Designing a minibinder against a DUF4433 domain-containing protein

The target was a DUF4433 domain-containing protein from a marine sediment metagenome, and the sequence used may represent just one domain of it.

Target sequence: MKLANLFENENKYLYHVTFTKNVPRIKEKGLLQFEPSNWIRGEGGKRYNEDAGIFAFEHPEDAFRWAFKMQWDMDDKDISIVRLNMGEHWEDDPAEDPIARAGSQGRWLRSRRNRKAEEILDSFRFDDFGSPKDLGIDQEEWIDQIVKTLRS

The site was mostly helical. One part held the target's nonpolar Phe64, Phe68, Trp72, Phe126, Pro132, Trp142 and Ile143. Another comprised Pro98, Ile99 and Ala100, leading into a loop with Ala102 and Gly103. The site also included charged residues, among them Asp62, Arg65, Lys69 and Asp73.

Starting binder, 92 residues: MLRVEKRKENGTTIYSKRIEGIELKAYLGEDEIRIIGEDDGETVELLVENASLDDLFSAFKKIMKKAEKVSERLRRAFKNLMDDVMFNVKME

The predicted pose of the binder on its target:
């Protein structure tokens, strides 16, 4: 088995957005199906038990923008992005909404299976990325740096 | 990369986006905010006078509420525009 081929297939990370308070348990136990806080659709924090699953973004900019939305929509403002190895058995999010996804850089994915703790690589607090003003760069440079960090 | 087109005319910042055939614009003027969307002949718009950038989120919420009575597609499109415009404005 060639290690380089595995890294090419595993160079694709996925990005799960969650509350920072969940991160220690996620690192210990992985991502478990049917946990109420794994995914909350926007627009008031509704949960969809029939659509339960583990959700992740293919592109880190999409995850970062989702974290921004959660920070505005949710009572708990402390949001983190958890980076995963992609692994197997991810599907396109079946609650397709091309209007909601317009402008996305990658796919929105769902897993109907638990993700093991070994798939959890690291986490990034949204607020630790700072702001373009504080860093002295424009917004596009700031987004590029965020994407670079989340892919490193 | 901006997910929304942005230009300025005479002190007004104009954000525009087209989503699945829906045309969307937000005009952020000195003293007013105007948001408009058109889908297949249906138009929903809101003008908020004596408004500043602090009123932007509220204006988007108002037009989304107005749109939900007319078209769920328009409501979702306004939500998409709001997310991109708010991100751009808050992160500048």
């Amino acid at each position: 088995m060639k290690l380089a081929n595995l890294f090419e297939n595993e160079n694709k990370y996925l990005y799960h957005v969650t509350f920072t308070k969940n991160v220690p348990r996620i690192k210990e136990k992985g991502l478990l199906q049917f946990e109420p806080s794994n995914w909350i659709r926007g627009e008031g924090g509704k949960r969809y038990n029939e659509d339960a699953g583990i959700f992740a973004f293919e592109h880190p900019e999409d995850a970062f923008r989702w974290a921004f939305k959660m920070q505005w929509d949710m009572d708990d403002k402390d949001i983190s992005i958890v980076r995963l190895n992609m692994g197997e058995h991810w599907e396109d999010d079946p609650a397709e909404d091309p209007i909601a996804r317009a402008g996305s850089q990658g796919r929105w994915l769902r897993s109907r299976r638990n993700r093991k703790a070994e798939e959890i690589l690291d986490s990034f607090r949204f607020d630790d990325f700072g702001s373009p003003k504080d860093l002295g760069i424009d917004q596009e440079e700031w987004i590029d740096q965020i994407v670079k960090t989340l892919r490193s | 990369m901006l997910r929304v087109e942005k230009r300025k005319e005479n002190g007004t910042t104009i954000y525009s986006k087209r989503i699945e055939g829906i045309e969307l614009k937000a005009y952020l003027g000195e003293d007013e905010i105007r948001i408009i969307g058109e889908d297949d002949g249906e138009t929903v718009e809101l003008l908020v006078e004596n408004a500043s950038l602090d009123d932007l989120f509220s204006a988007f919420k108002k037009i989304m509420k107005k749109a939900e009575k007319v078209s769920e597609r328009l409501r979702r499109a306004f939500k998409n525009l709001m997310d991109d415009v708010m991100f751009n404005v808050k992160m500048e």

All structures and outcomes here came from a model's calculations, not from measurement. In each round, a script made mutations in the template, meaning the best binder up to that point, and the result was compared with that template.

Round 1. E20A shortened a binder loop residue, Glu20, that had rested against the target's Pro98 and Ile99. Predicted affinity was essentially unchanged, and the template was kept. Alanine only grazed Ile99, which suggested that the glutamate's contacts had contributed little.

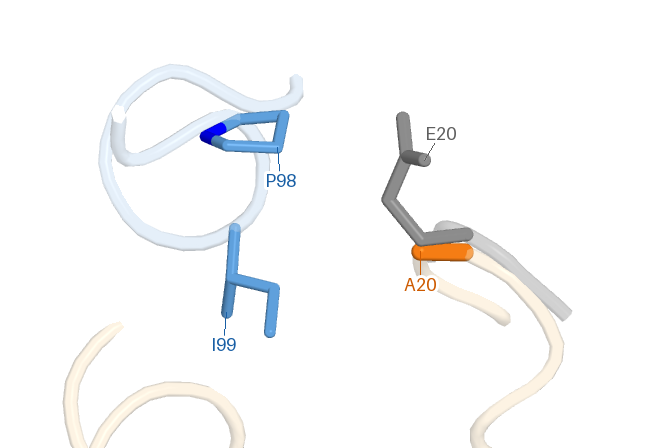
E20A beside the target's Pro98 and Ile99, with the old side chain in gray, the new one in orange and target residues in blue. Only one of the repeated predictions is pictured each time, with dashes for its possible hydrogen bonds; the text follows the consensus of the predictions, so the two can differ.

Round 2. N80F and F87Y both fell in the binder's second helix. Asn80 had hydrogen-bonded to the target backbone at Ile99, Ala100 and Ala102, while Phe87 had sat among the target's Phe64, Arg65, Phe68, Gln139 and Ile143. By the model, the double mutant was far less likely to bind, and it was discarded. It could not be placed reliably on the target, so there were no new contacts to read. Phenylalanine cannot make asparagine's side-chain hydrogen bonds, and tyrosine may have pushed a hydroxyl into nonpolar surroundings, but the two effects could not be separated.

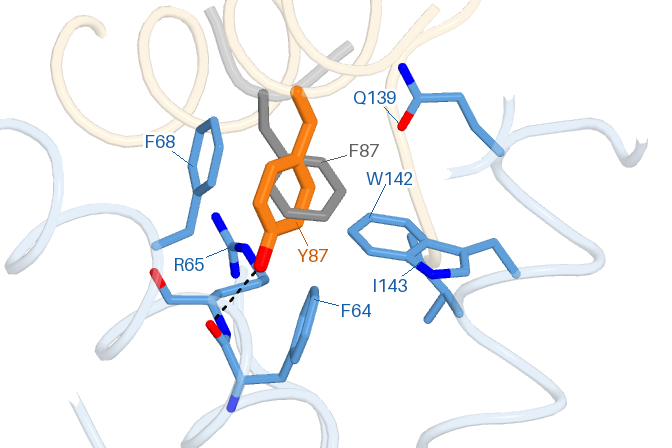
F87Y with the target's Phe64, Arg65, Phe68, Gln139, Trp142 and Ile143.

Round 3. K90M replaced a lysine near the end of the second helix that had lain against the target's Phe68 and Trp72. The mutation was expected to enhance affinity, and this design became the template. Methionine touched the same rings. It probably kept the packing of lysine's hydrocarbon stem without the cost of partly burying a charge.

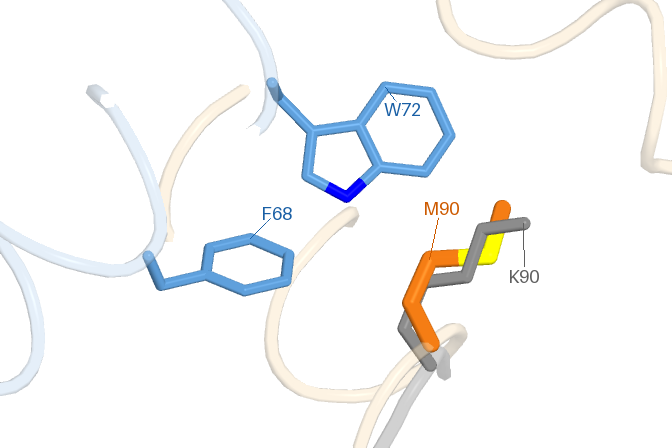
K90M next to the target's Phe68 and Trp72.

Round 4. N80W put tryptophan in place of the binder's Asn80, the hydrogen-bonding partner of the target backbone at Ile99, Ala100 and Ala102. The model pointed to a large loss of affinity, so the template stood. Tryptophan leaned on the target's Ala100 and Gly103, but the hydrogen bonds were gone. The binder's Arg3 also lost its packing against Gly103, and Arg73 its contact with Ile99. As with the phenylalanine of round 2, a bulky ring seemed a poor substitute for a compact amide facing exposed backbone.

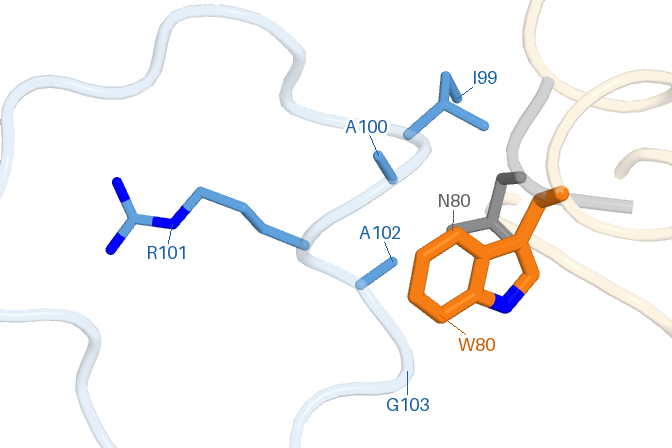
N80W alongside the target's stretch from Ile99 to Gly103.

Round 5. M91F changed the last residue of the second helix, where methionine had touched the target's Phe68, Phe126 and Trp142. The mutant was more likely to bind, by the model, and took over as the template. Phenylalanine kept those neighbors and a backbone hydrogen bond to the target's Gln139, and also reached Ser131 and Pro132. A broad, rigid ring plausibly filled this aromatic pocket better than a flexible chain.

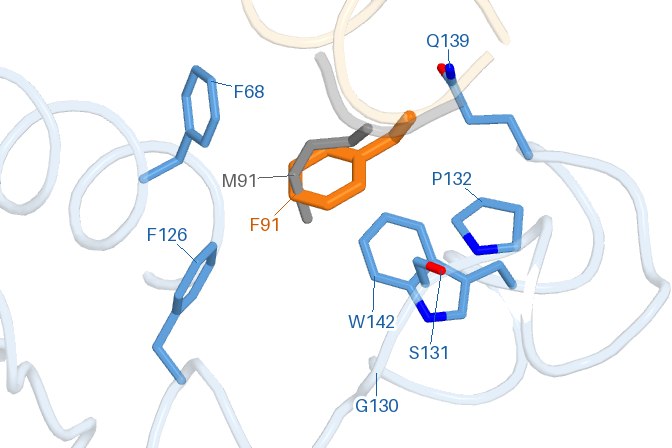
M91F among the target's Phe68, Phe126, Ser131, Pro132, Gln139 and Trp142.

Round 6. R3E and F57M were made together. Arg3, in a binder loop, had formed salt bridges with the target's Glu61 and Asp62, lain against Arg65 and Gly103, and hydrogen-bonded to the Gly103 backbone. Phe57, in the first helix, had touched the target's Trp72. The pair was expected to reduce affinity and was dropped. Met57 still met Trp72, but Glu3 had no lasting contact, and the binder's Asp84 lost its salt bridge to Arg65. Repulsion between Glu3 and the acidic target residues was a reasonable explanation, though losing the ring at 57 could also have mattered.

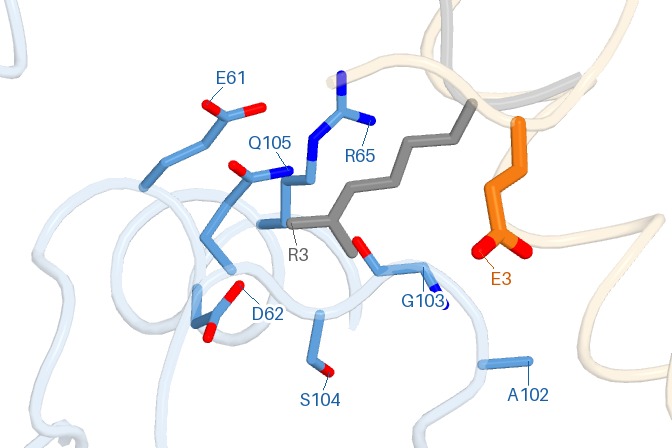
R3E near the target's Glu61, Asp62, Arg65 and Gly103.

Round 7. R73I and F91N altered two second-helix positions. Arg73 had rested on the target's Ile99, and Phe91 had occupied the pocket lined by Phe68, Phe126, Ser131, Pro132 and Trp142. Binding became less likely, by the model, and neither mutation was kept. Ile73 preserved the Ile99 contact. Asn91 retained Pro132, Trp142 and the backbone bond to Gln139, but lost Phe68, Phe126 and Ser131. A small polar residue underfilling the pocket was the likelier cause, although it was not tested alone.

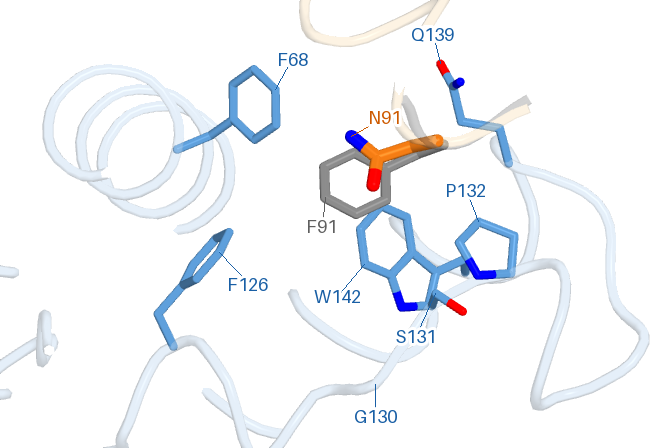
F91N with the target's Phe68, Phe126, Pro132, Gln139 and Trp142.

Round 8. I22M changed a third-strand residue that had just brushed the target's Ile99, and D84I replaced the second-helix aspartate paired with the target's Arg65. Predicted affinity fell sharply, leaving the template in place. Met22 settled against Ile99, whereas Ile84 hardly reached Arg65. The binder's Leu2 now touched Arg65, while Arg3 lost both that residue and its salt bridge to Asp62. Removing the countercharge for Arg65 may have unsettled this polar region, but a share for I22M could not be excluded.

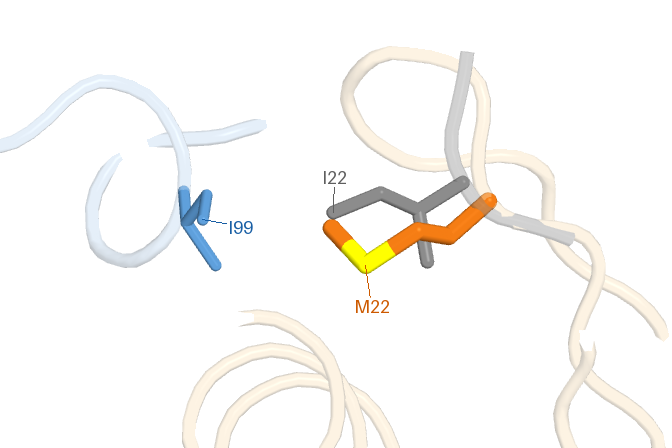
I22M beside the target's Ile99.

Round 9. K17Y swapped a second-strand lysine that had made only glancing contact with the target's Ala102. The change was expected to reduce affinity and was not adopted. Tyrosine made no better contact, and the binder's Arg3 lost its salt bridge to the target's Asp62, its packing on Arg65 and its hydrogen bond to Gly103. The effect was perhaps indirect, since the contacts at position 17 did not explain it.

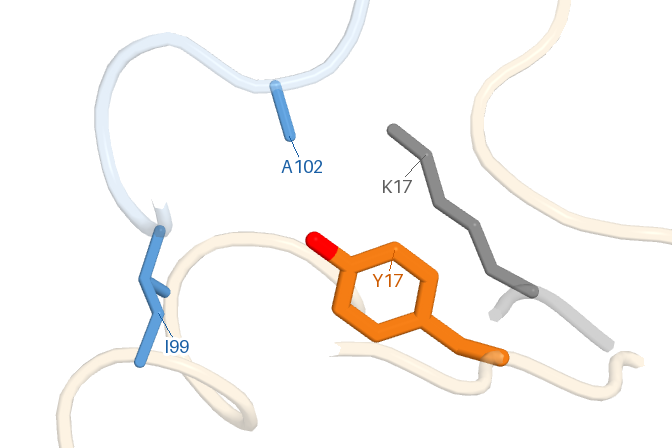
K17Y near the target's Ile99 and Ala102.

Round 10. K79I and M82R lay a turn apart in the second helix. Lys79 had touched the target's Glu43 and formed a salt bridge with Asp73, while Met82 had no consistent target partner. Together they were expected to enhance affinity, and both entered the template. Arg82 took over the Asp73 salt bridge, despite lying near the target's positive Lys69, which Ile79 lightly touched. The binder's Arg3 lost its hydrogen bond to Gly103. Position 82 may have offered a better approach to Asp73, but neither mutation could be credited individually.

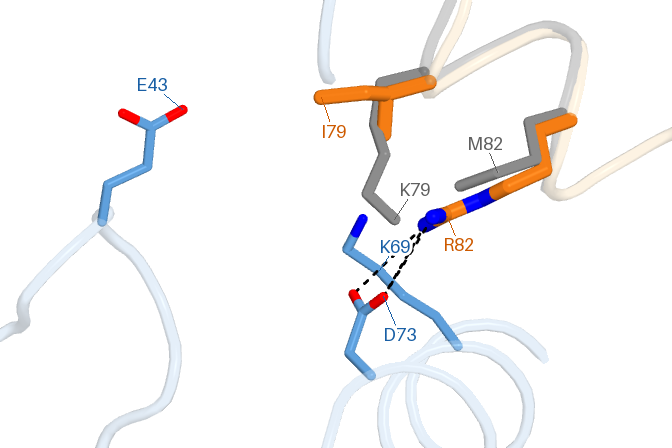
K79I and M82R with the target's Glu43, Lys69 and Asp73.

Round 11. N88M replaced a second-helix asparagine that had skimmed the target's Gln139. The model judged binding about as likely as before, so the template stayed. Methionine was equally peripheral. Elsewhere, the binder's Met1 met the target's Gln105, Arg3 and Asn80 gained hydrogen bonds to the backbone at Gly103 and Ala100, and Arg75 lost its salt bridge to Glu43. These shifts apparently balanced or mattered little.

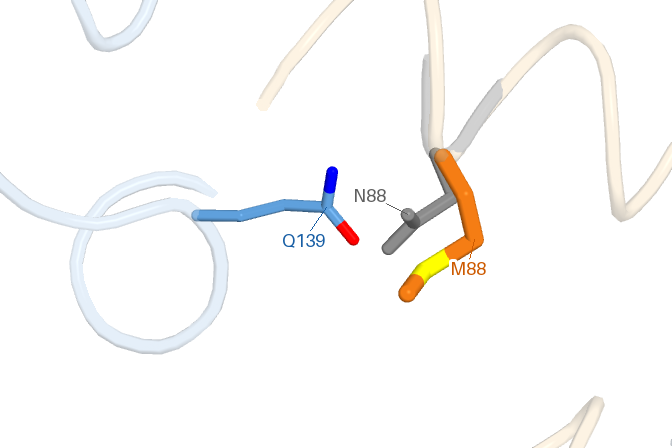
N88M next to the target's Gln139.

Round 12. A77S added a hydroxyl to a second-helix alanine at the fringe of the target's Ile99. No real change in affinity was predicted, and alanine was retained. Serine made the same faint contact, probably too slight for the added polarity to count.

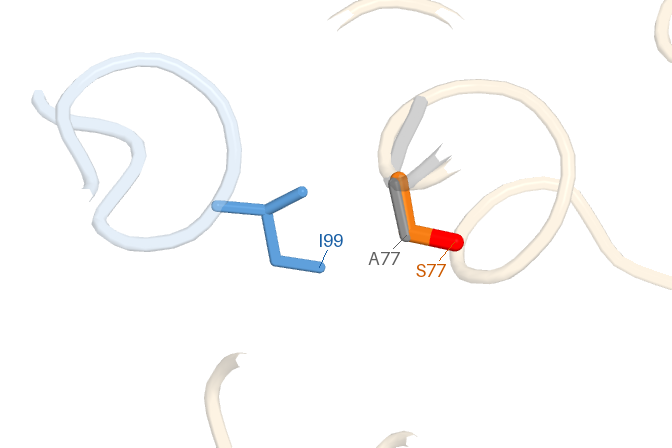
A77S beside the target's Ile99.

Round 13. R73W put a large aromatic group where the binder's Arg73 had leaned on the target's Ile99. Modelled affinity stayed about level, and the mutation was not carried forward. Tryptophan covered the target's Pro98 as well as Ile99. As in round 1, changing the contact with Pro98 seemed to count for little.

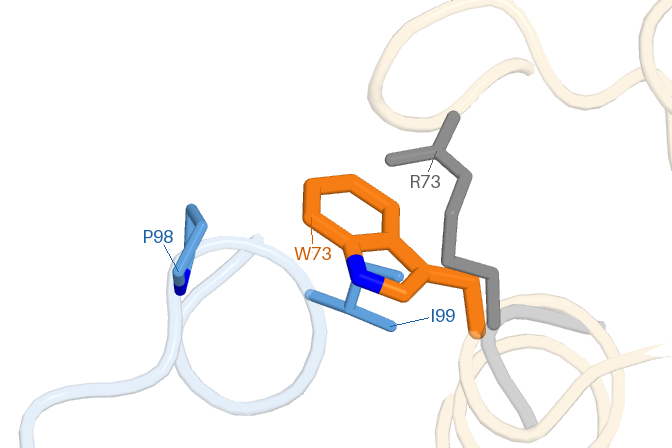
R73W with the target's Pro98 and Ile99.

Round 14. E92Q neutralized the side chain of the binder's last residue, which had been in marginal contact with the target's Gln139. The variant was neither more nor less likely to bind, by the model, and the template held. Glutamine stayed just as marginal, suggesting that this charge had no important partner.

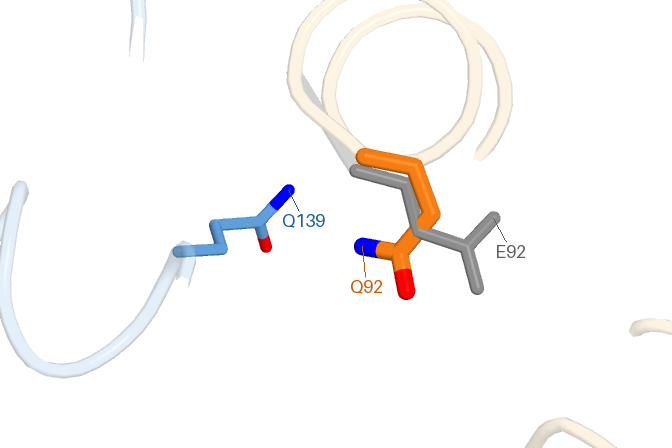
E92Q near the target's Gln139.

Round 15. M86Q and F91L both changed the far end of the second helix. Met86 had lain across the target's Phe68 and Trp72, and Phe91 had filled the pocket between Phe68, Phe126, Ser131, Pro132 and Trp142. This combination was expected to reduce affinity greatly and was set aside. Gln86 kept only Trp72. Leu91 touched Pro132, Gln139 and Trp142, but lost Phe68, Phe126, Ser131 and the backbone hydrogen bond to Gln139. The binder's Arg82 also parted from Asp73, and Phe87 from Trp142. Both new side chains had left Phe68, so thinner nonpolar packing was a likely cause, with each mutation's share unknown.

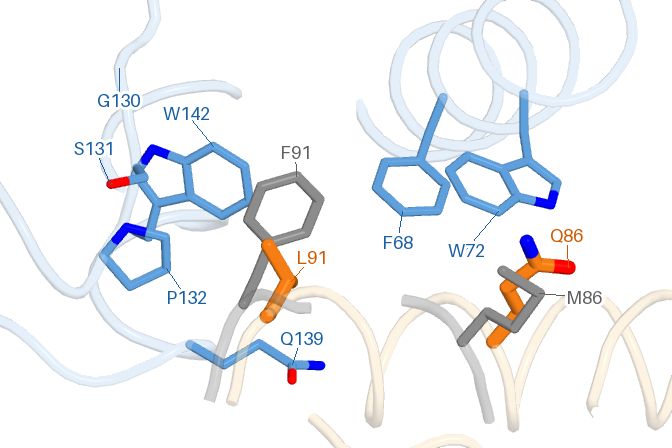
F91L and M86Q with the target's Phe68, Trp72, Pro132, Gln139 and Trp142.

Round 16. I19Q replaced a second-strand isoleucine that had nestled against the target's Ile99 and Ala102, and N88L changed the asparagine at the edge of Gln139. The model made this binder much less likely to bind, and it was not kept. Gln19 still touched Ala102 but traded packing against Ile99 for a hydrogen bond to its backbone, while Leu88 remained peripheral. The binder's Asn80 lost its bond to Ala102 and Phe91 its contact with Ser131, though Arg3 regained a bond to Gly103. Since position 88 had tolerated methionine, lost nonpolar cover at 19 was the more plausible, though unproven, cause.

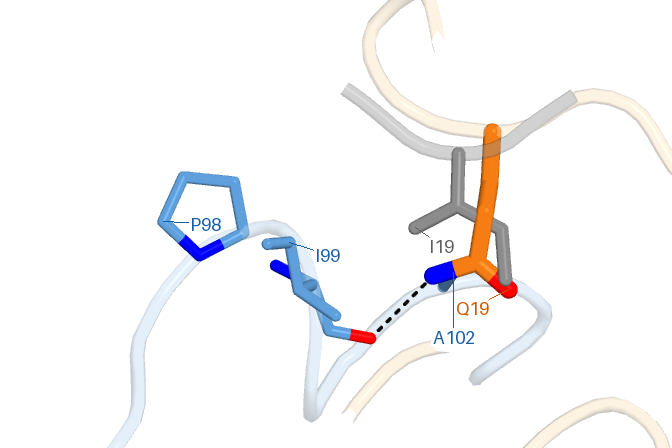
I19Q beside the target's Pro98, Ile99 and Ala102.

Round 17. F87D put aspartate in place of the binder's Phe87, which had been surrounded by the target's Phe64, Arg65, Phe68, Gln139, Trp142 and Ile143. A steep drop in affinity was predicted, and phenylalanine stayed. The model found no dependable arrangement for the complex. Aspartate presumably left a cavity and brought charge into a largely nonpolar pocket. This fitted the idea from round 2 that polar groups suited the position poorly.

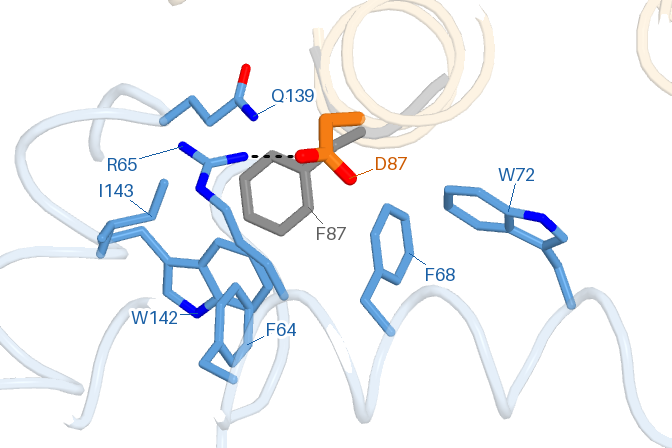
F87D with the target's Phe64, Arg65, Phe68, Gln139, Trp142 and Ile143.

Round 18. M90I introduced a branched side chain where the binder's Met90 had rested on the target's Phe68 and Trp72. Expected affinity was much the same, so methionine remained. Isoleucine touched both rings, and the binder's Asn80 gained a hydrogen bond to the target's Ala100 backbone. Taken with round 3, this implied that nonpolar character mattered more here than exact shape.

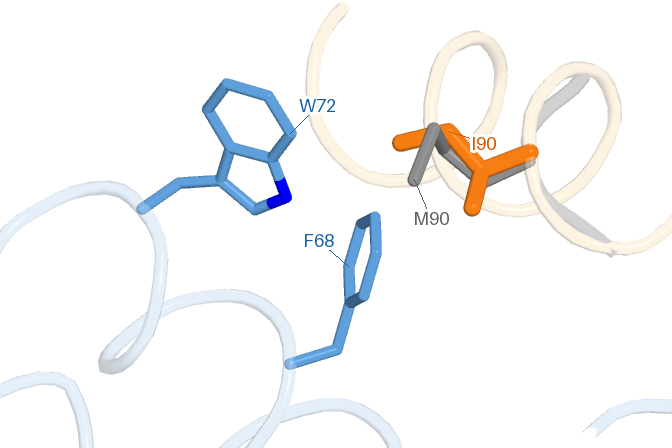
M90I next to the target's Phe68 and Trp72.

The best design overall was the template from round 10, carrying K79I, M82R, K90M and M91F. By the model, it was far more likely to bind than the starting design, and its interface was predicted with confidence.

Final binder: MLRVEKRKENGTTIYSKRIEGIELKAYLGEDEIRIIGEDDGETVELLVENASLDDLFSAFKKIMKKAEKVSERLRRAFINLRDDVMFNVMFE

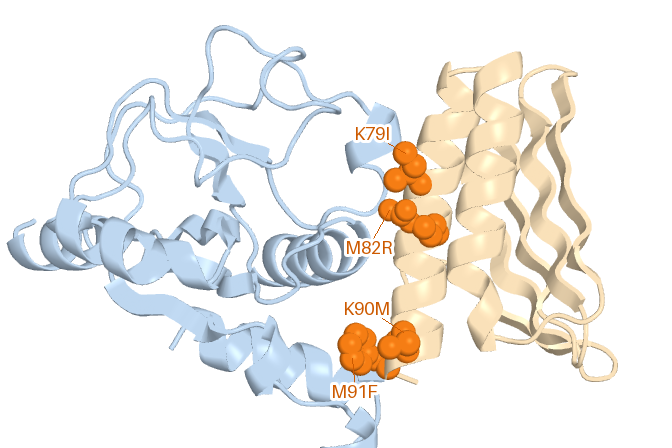
The whole final complex, with the target in pale blue, the binder in pale orange and side chains that differ from the start as orange spheres.

Above all, the predictions favored nonpolar side chains from the binder's second helix around the target's Phe68. That meant phenylalanine at 87 and 91 to fill the pockets, and methionine or isoleucine at 90 against Phe68 and Trp72. They also favored the compact Asn80 facing the target backbone around Ile99 and Ala102. With less certainty, because the evidence came from paired mutations, they favored keeping Met86 on Phe68, Ile19 on Ile99 and Asp84 opposite Arg65, and combining Ile79 with Arg82 near Asp73. Binder positions 20, 73, 77, 88 and 92 tolerated the single substitutions tried without predicted gain. The predictions argued against charge at 87, a bulky ring at 80 and tyrosine at 17, and, more tentatively, against smaller side chains at 91, polar ones at 19 or 86, and an acid at 3 beside the target's Glu61 and Asp62.